# Side-chain swaps in a minibinder for a CBS domain-containing protein

Our target is a CBS domain-containing protein.

Target sequence: MAVAHILRQKGAAVITVRPADSVQSIVDTLARHRIGAVVVVDEAGAIAGIVSERDVVRAMAGDLAGVASRTAGDIMTTKVVTCTPADSEADLMQMMTESRIRHLPVVANGRLAGMVSIGDVVKLRIETMEAEADQMKSYIASAG

Starting minibinder: SPPIFIGLVYDPKDGSDDEDKWDYYLLIFYKGELNLYKYDKKTFDEIKKALKKAGFDVEPERL

The predicted pose of the binder on its target:
Amino acid sequence: MAVAHILRQKGAAVITVRPADSVQSIVDTLARHRIGAVVVVDEAGAIAGIVSERDVVRAMAGDLAGVASRTAGDIMTTKVVTCTPADSEADLMQMMTESRIRHLPVVANGRLAGMVSIGDVVKLRIETMEAEADQMKSYIASAG
Amino acid sequence: SPPIFIGLVYDPKDGSDDEDKWDYYLLIFYKGELNLYKYDKKTFDEIKKALKKAGFDVEPERL
Repeated sequence: MAVAHILRQKGAAVITVRPADSVQSIVDTLARHRIGAVVVVDEAGAIAGIVSERDVVRAMAGDLAGVASRTAGDIMTTKVVTCTPADSEADLMQMMTESRIRHLPVVANGRLAGMVSIGDVVKLRIETMEAEADQMKSYIASAG
Repeated sequence: SPPIFIGLVYDPKDGSDDEDKWDYYLLIFYKGELNLYKYDKKTFDEIKKALKKAGFDVEPERL
């Protein structure tokens, strides 16, 4: 429910890269789409990994001069935890907490359907708090 | 002991350069409960310092 809601708010676009794509192209993609991570998919369309801003920074710390010529495959995180459109807010937080991660690819019907992040959870919680506050204001105004 | 997630989040909103006007949030997930708390910048900075002193070096993330 929470995941499905987040995907509807973000839109249907699924932003991916290939293992051979350069770090420069990944940085450009992250900046252009204003996102903190991208999913790496192989030729078969299977999830091969994930590259986050943190992965890029870690790679730069190791070899700043050479990083732009490295690839997604060189720097990606390969232990990828995924979620589904049916997962709740609590399910997302449990997975992120246990695995110490901030991004979860969403898989639906065996296909990559998107990505959810800590920022998306915070936005959803803010929406919920604002909706509850608006309902209380409306109730108070009508009770007079 | 049950694992805890502690997050610090800030939102510049309309691109304001005045950090005192941003929204600041503390996110806590513990024992299956997710709680979000909103603070002003001064309190947010105090919370960050207190968390660091307690062994939680949490880097604030932009919303």

Every structure and every effect on binding that we discuss comes from computation, not experiment.

## 1. Positions 29 and 40

We begin with two swaps in the binder: phenylalanine 29 to histidine and aspartate 40 to glutamate. Phe29, on the second strand, rests against the target's Met93 and Gln94, while Asp40, in a loop, has no lasting contact with the target.

The predicted hold on the target is tighter, so this variant becomes the reference, our best design so far. His29 stays against Met93 and adds a hydrogen bond to the target's Thr97, while Glu40 remains uninvolved. A ring that can also hydrogen-bond plausibly suits this partly polar spot, though we cannot separate the two swaps.

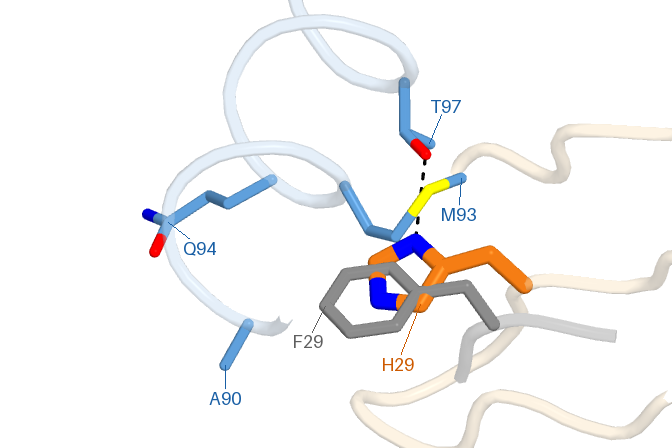
Phenylalanine 29 to histidine, with the old side chain gray, the new one orange, and the target's Ala90, Met93, Gln94 and Thr97 blue. Dashes in these pictures mark polar contacts in a single prediction; the text follows the consensus of the predictions, so the two can differ.

## 2. Position 5

Now take phenylalanine 5 to methionine. On the binder's first strand, Phe5 lies against the target's Met93, Met96, Thr97, Arg102 and Ile118.

After this swap, we expect about the same affinity as the reference, which stays as it is. Met5 keeps Met96, Thr97 and Ile118 but lets go of the others. Apparently a flexible, greasy chain can stand in for the ring.

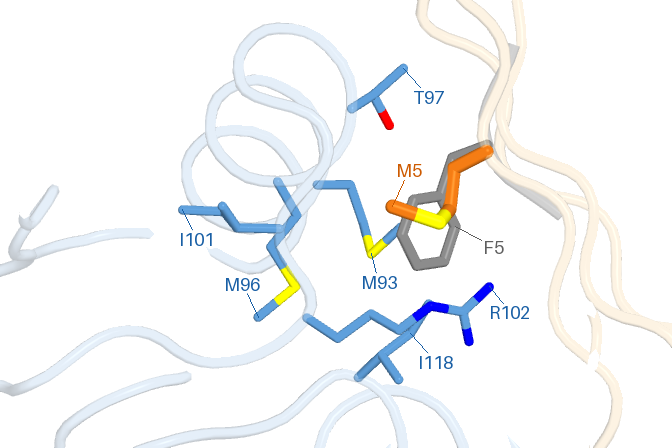
Phenylalanine 5 to methionine, among the target's Met93, Met96, Thr97, Arg102 and Ile118.

## 3. Positions 57 and 63

Here we pair aspartate 57 to glutamate with leucine 63 to asparagine. The binder's Asp57 makes a backbone hydrogen bond to the target's Arg102, and its terminal Leu63 nestles against the target's Gly119, Val122 and Lys123.

Per the model, the pair probably lowers affinity sharply, and no reliable complex emerges. Asparagine is a poor match for a greasy surface, which may be the trouble, but the other swap could also have disturbed its loop.

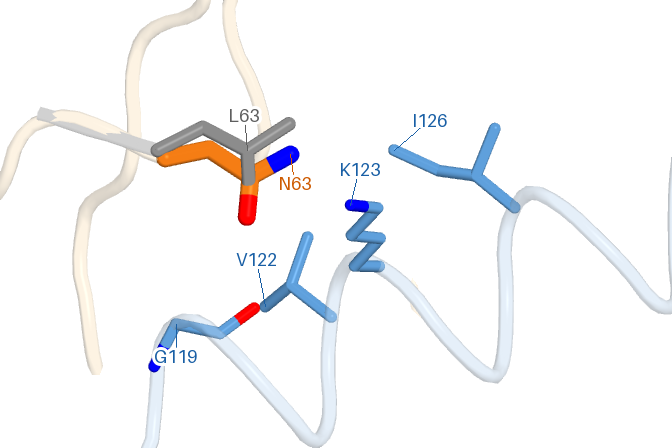
Leucine 63 to asparagine, laid onto the reference's pose near the target's Gly119, Val122, Lys123 and Ile126.

## 4. Position 29

Consider histidine 29 to threonine. The binder's His29 touches the target's Met93 and hydrogen-bonds to its Thr97.

The computed hold is much looser, and the binder's placement becomes uncertain. Threonine can form hydrogen bonds too, but it is probably too short to do both of histidine's jobs.

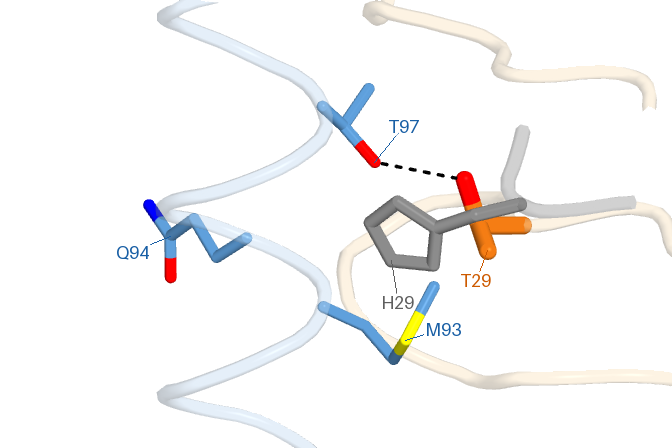
Histidine 29 to threonine, beside the target's Met93, Gln94 and Thr97.

## 5. Positions 27 and 62

This variant combines leucine 27 to alanine with arginine 62 to lysine. The binder's Leu27 meets the target's Met93, Ile118 and Val122, and its Arg62 sits near a like charge, the target's Arg34.

Predicted affinity is on a par with the reference, so neither swap is kept. Ala27 only grazes Val122, and Lys62 finds no steady partner. Leucine's bulk seems dispensable here, unless moving away from Arg34 offsets its loss.

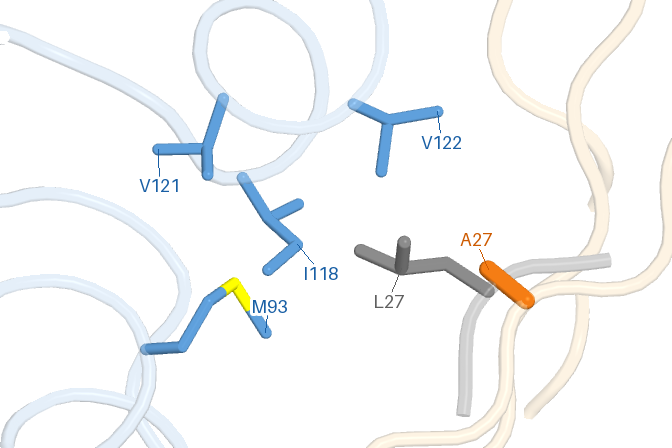
Leucine 27 to alanine, facing the target's Met93, Ile118, Val121 and Val122.

## 6. Position 4

Next comes isoleucine 4 to asparagine. Ile4, just ahead of the binder's first strand, merely brushes the target's Thr97.

The model suggests that this greatly lowers affinity, and it cannot place the binder with confidence. So faint a contact does not explain that. Isoleucine may instead support the binder's own structure.

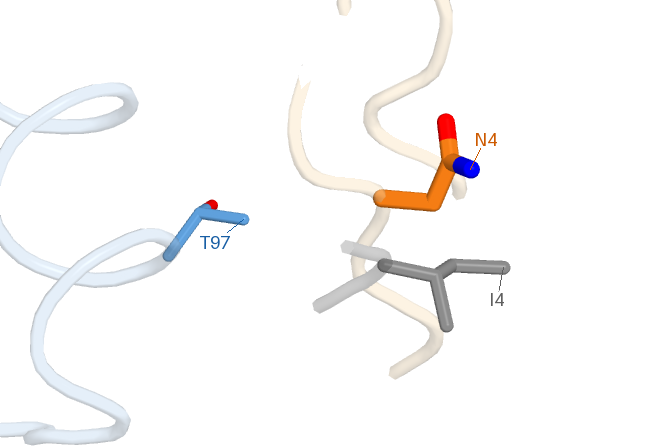
Isoleucine 4 to asparagine, next to the target's Thr97.

## 7. Positions 5 and 62

Now phenylalanine 5 to methionine comes with arginine 62 to serine. Recall that the binder's Phe5 covers the patch around the target's Met96 and Ile118, while Arg62 lies near the target's Arg34.

The modelled grip is tighter, and both swaps enter the reference. Met5 keeps all of phenylalanine's partners and also reaches the target's Arg100; Ser62 makes no lasting contact. Since methionine alone was neutral, relief of charge repulsion may contribute, or the two swaps may work only together.

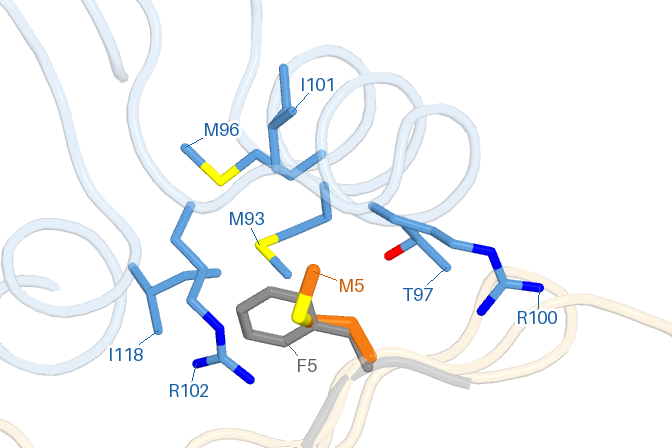
Phenylalanine 5 to methionine, surrounded by the target's Met93, Met96, Thr97, Arg100, Arg102 and Ile118.

## 8. Positions 4 and 25

Here the swaps are isoleucine 4 to phenylalanine and tyrosine 25 to threonine. The binder's Ile4 hardly meets the target's Thr97, whereas Tyr25, on the second strand, leans on the target's Val122 and Ile126.

We expect a large loss in affinity relative to the reference, with no trustworthy pose to inspect. Threonine probably covers less of that hydrophobic surface, but position 4 has already proved sensitive, so either swap could be responsible.

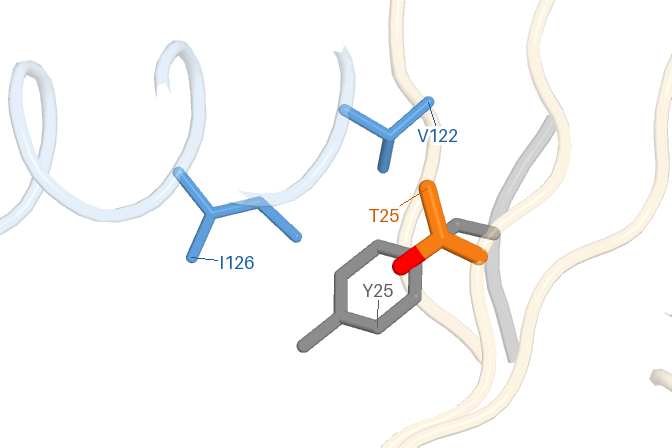
Tyrosine 25 to threonine, opposite the target's Val122 and Ile126.

## 9. Positions 5 and 59

Take methionine 5 to glutamine together with glutamate 59 to aspartate. The binder's Met5 fills the patch around the target's Met93, Met96 and Ile118, and its Glu59 has no steady partner on the target.

According to the model, affinity probably falls steeply, and the docking is uncertain. Glutamine is about as long as methionine, but its amide would sit among greasy side chains. That is the likelier cause, although it is not tested alone.

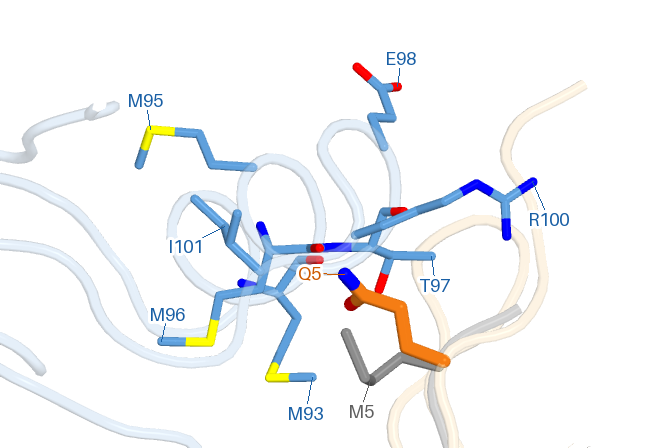
Methionine 5 to glutamine, laid onto the reference's pose near the target's Met93, Met96, Thr97 and Arg100.

## 10. Position 29

Now try histidine 29 to phenylalanine, the residue we started with. The binder's His29 still pairs its contact on the target's Met93 with a hydrogen bond to Thr97.

The predicted hold is far looser, and no convincing complex forms. Phenylalanine cannot make that hydrogen bond, which supports a role for it. Yet the starting design docks with Phe29, so the size of the penalty probably depends on the other swaps made since.

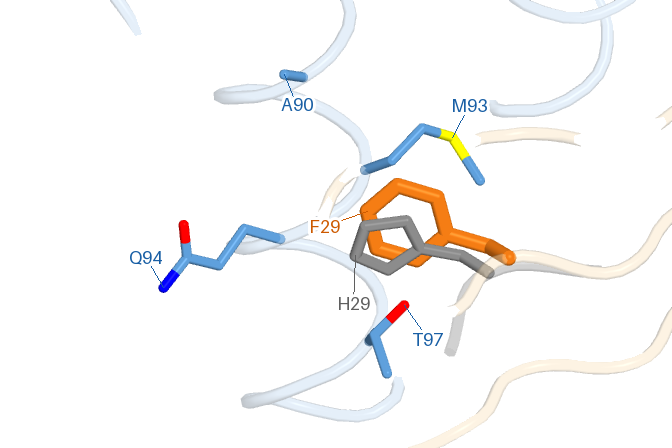
Histidine 29 to phenylalanine, alongside the target's Ala90, Met93, Gln94 and Thr97.

## 11. Position 36

We move to the binder's third strand for leucine 36 to methionine. Leu36 sits against the target's Val122 and Arg125.

After this swap, the model expects a loss in affinity, so leucine stays. Met36 keeps both partners and even adds the target's Ile126, so the contacts do not explain the loss. Perhaps compact, branched leucine fits better than a flexible chain.

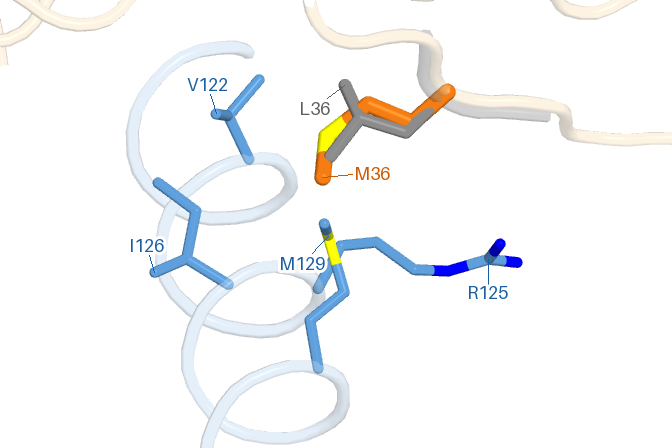
Leucine 36 to methionine, by the target's Val122, Arg125, Ile126 and Met129.

## 12. Positions 5 and 13

This variant joins methionine 5 to leucine with lysine 13 to glutamate. The binder's Met5 spans the target's surface from Met93 to Arg102 and Ile118, while Lys13, in a loop, makes no regular contact.

Per the model, the pair probably cuts affinity heavily, leaving the binding mode unresolved. Leucine is hydrophobic, but it may lack the reach of methionine or phenylalanine. The charge reversal at position 13 could also be to blame.

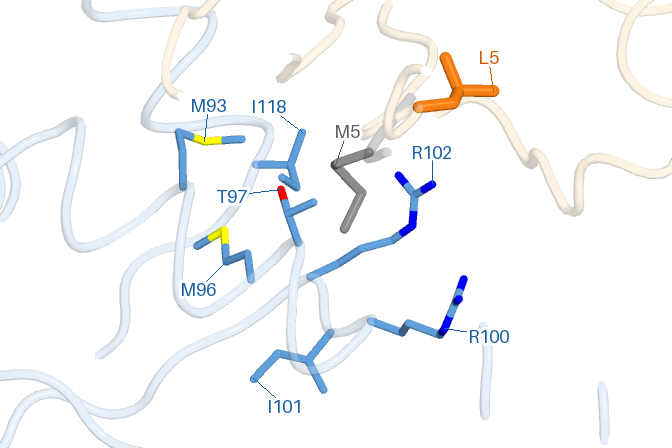
Methionine 5 to leucine, laid onto the reference's pose among the target's Met93, Met96, Thr97, Arg102 and Ile118.

## 13. Position 9

Consider valine 9 to phenylalanine. On the binder's first strand, Val9 touches only the target's Val122.

The computed hold is much tighter, and this variant becomes the reference. Phe9 spreads across the target's Ile118, Gly119 and Val122, and the binder's Leu27 picks up Ile118 as well. Glycine has no side chain, so it leaves a hollow on the helix, and the ring probably fills space that valine leaves empty.

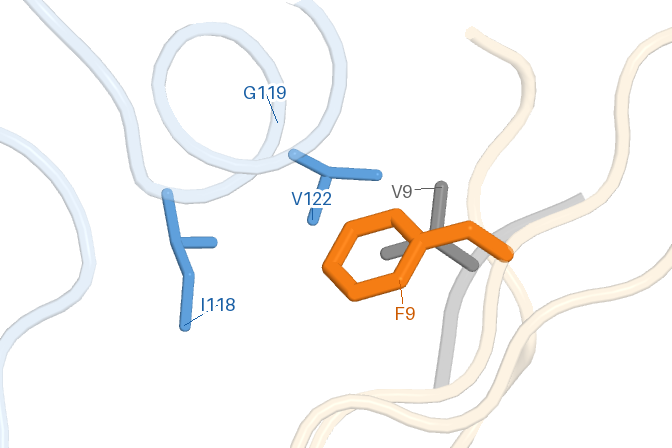
Valine 9 to phenylalanine, against the target's Ile118, Gly119 and Val122.

## 14. Position 62

Next is serine 62 to arginine, another return to a starting residue. The binder's Ser62 has no stable contact with the target.

We expect parity in affinity with the reference, which keeps its serine. Arg62 again lies near the target's Arg34, at no evident cost. Any repulsion therefore seems minor, at least with Phe9 present, and we should be wary of crediting serine alone for the gain in variant 7.

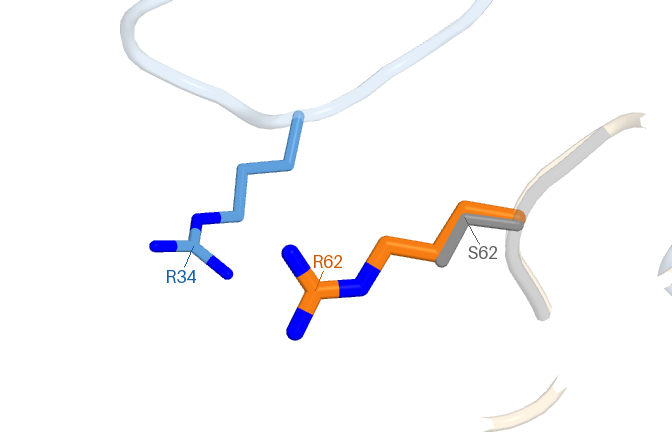
Serine 62 to arginine, near the target's Arg34.

## 15. Positions 3 and 61

Here we pair proline 3 to leucine with glutamate 61 to glutamine. The binder's Pro3 rests on the target's Thr97, and its Glu61 forms a salt bridge with the target's Arg102.

The model indicates that this probably lowers affinity, and we keep neither swap. Leu3 touches Thr97 and also the target's Glu98, while Gln61 holds Arg102 through a neutral hydrogen bond. The binder's Phe9 slips off the target's Gly119. Losing the charge pair is a plausible cause, though losing proline's rigidity may matter too.

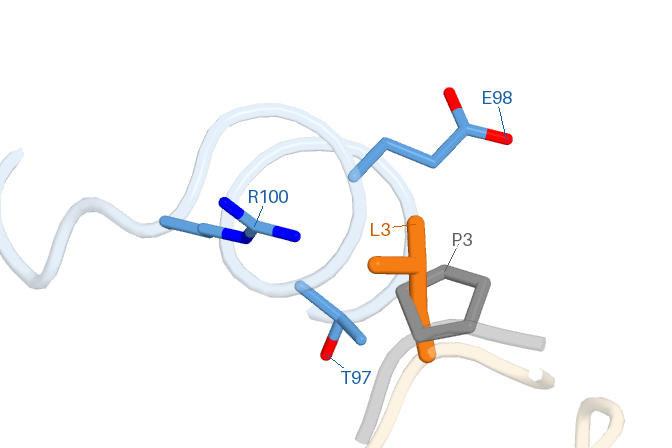
Proline 3 to leucine, beside the target's Thr97, Glu98 and Arg100.

## 16. Positions 9 and 29

Now combine phenylalanine 9 to tyrosine with histidine 29 to glutamine. The binder's Phe9 covers the target's Ile118, Gly119 and Val122, and His29 bridges the target's Met93 and Thr97.

The predicted grip is far looser, with no dependable pose. Tyrosine may push a hydroxyl into a nonpolar hollow, and glutamine may not reproduce histidine's geometry. We cannot tell which matters more.

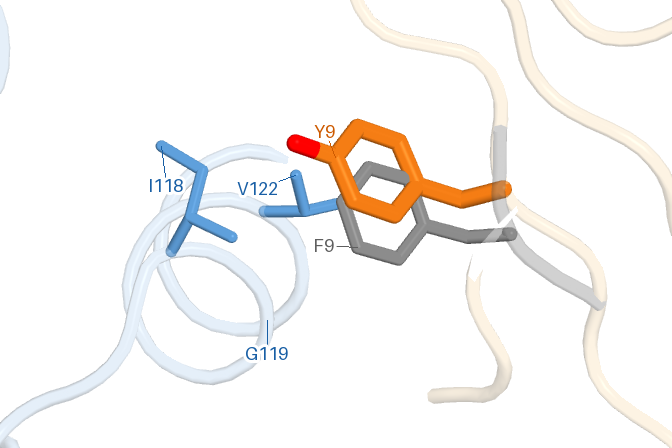
Phenylalanine 9 to tyrosine, facing the target's Ile118, Gly119 and Val122.

## 17. Positions 25 and 36

These swaps are tyrosine 25 to phenylalanine and leucine 36 to aspartate. The binder's Tyr25 touches the target's Ile126, and Leu36 lies along the target's Val122, Arg125 and Ile126.

The model expects a severe loss in affinity and settles on no clear arrangement. Despite Arg125 nearby, aspartate would put a charge against greasy side chains. That looks costlier than removing tyrosine's hydroxyl, although neither swap is isolated.

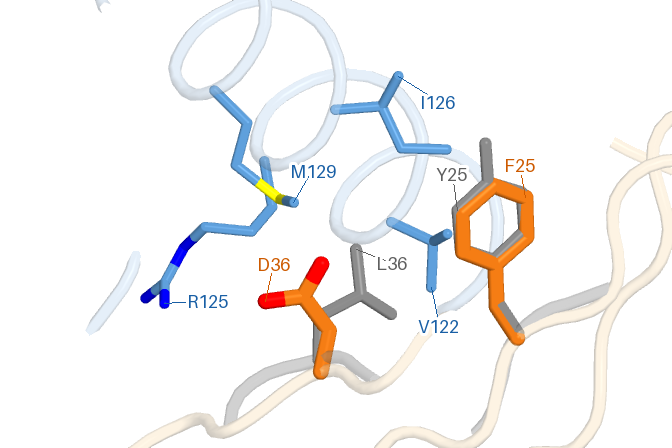
Leucine 36 to aspartate and tyrosine 25 to phenylalanine, laid onto the reference's pose by the target's Val122, Arg125, Ile126 and Met129.

## 18. Positions 9 and 25

Take phenylalanine 9 to tyrosine with tyrosine 25 to glutamine. The binder's Phe9 sits over the target's Gly119 and its neighbors, and Tyr25 leans on the target's Ile126.

Per the model, affinity probably drops a long way, and the complex is again uncertain. Both variants carrying Tyr9 fare poorly, which casts suspicion on the hydroxyl. Each has a second swap, however, and this one removes a ring from Ile126.

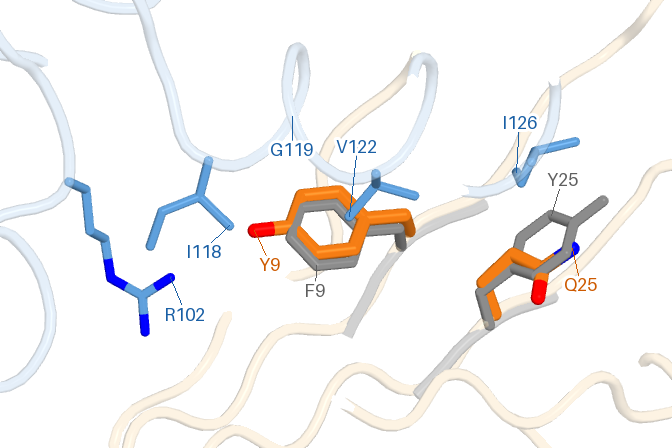
Phenylalanine 9 to tyrosine and tyrosine 25 to glutamine, with the target's Arg102, Ile118, Gly119, Val122 and Ile126.

## What this target wants

Our best design is variant 13, which carries Met5, Phe9, His29, Glu40 and Ser62. Its interface is modelled with confidence, and it is predicted to bind far better than the starting design.

Final sequence: SPPIMIGLFYDPKDGSDDEDKWDYYLLIHYKGELNLYKYEKKTFDEIKKALKKAGFDVEPESL

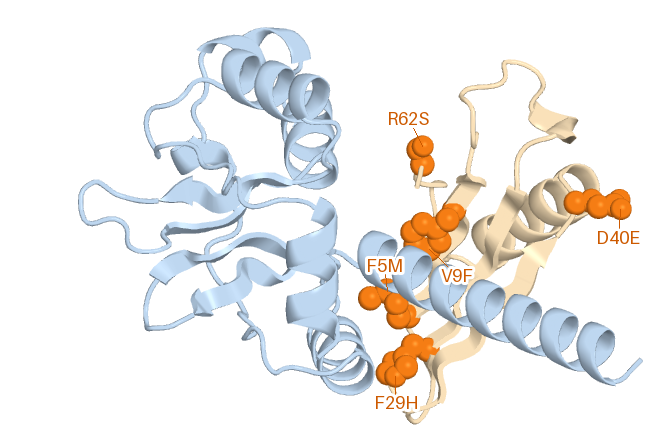
The final complex, with the target pale blue, the binder pale orange and the side chains that differ from the start as orange spheres.

The predictions favor hydrophobic strands laid across the target's helices. The clearest gain is phenylalanine at binder position 9, over the target's Ile118, Gly119 and Val122. Position 5 suits methionine or phenylalanine, reaching the target's Met96 and Ile118. The binder's Tyr25, Leu36 and Leu63 cover the stretch around the target's Val122 and Ile126, while position 27 appears to tolerate something smaller.

They also favor well-placed polar links: the binder's His29 to the target's Thr97, and Glu61 to the target's Arg102. The backbones of the binder's Ile6 and Leu34 bond to the target's Arg102 and Arg125, respectively, and Leu34, never varied, also lies against the target's Glu89 and Met93.

The predictions argue against replacing the binder's His29, Leu36 or Ile4, however little the last touches the target. More tentatively, because those swaps come in pairs, they discourage tyrosine at position 9, leucine at 5, and polar replacements at 5, 25, 36 and 63.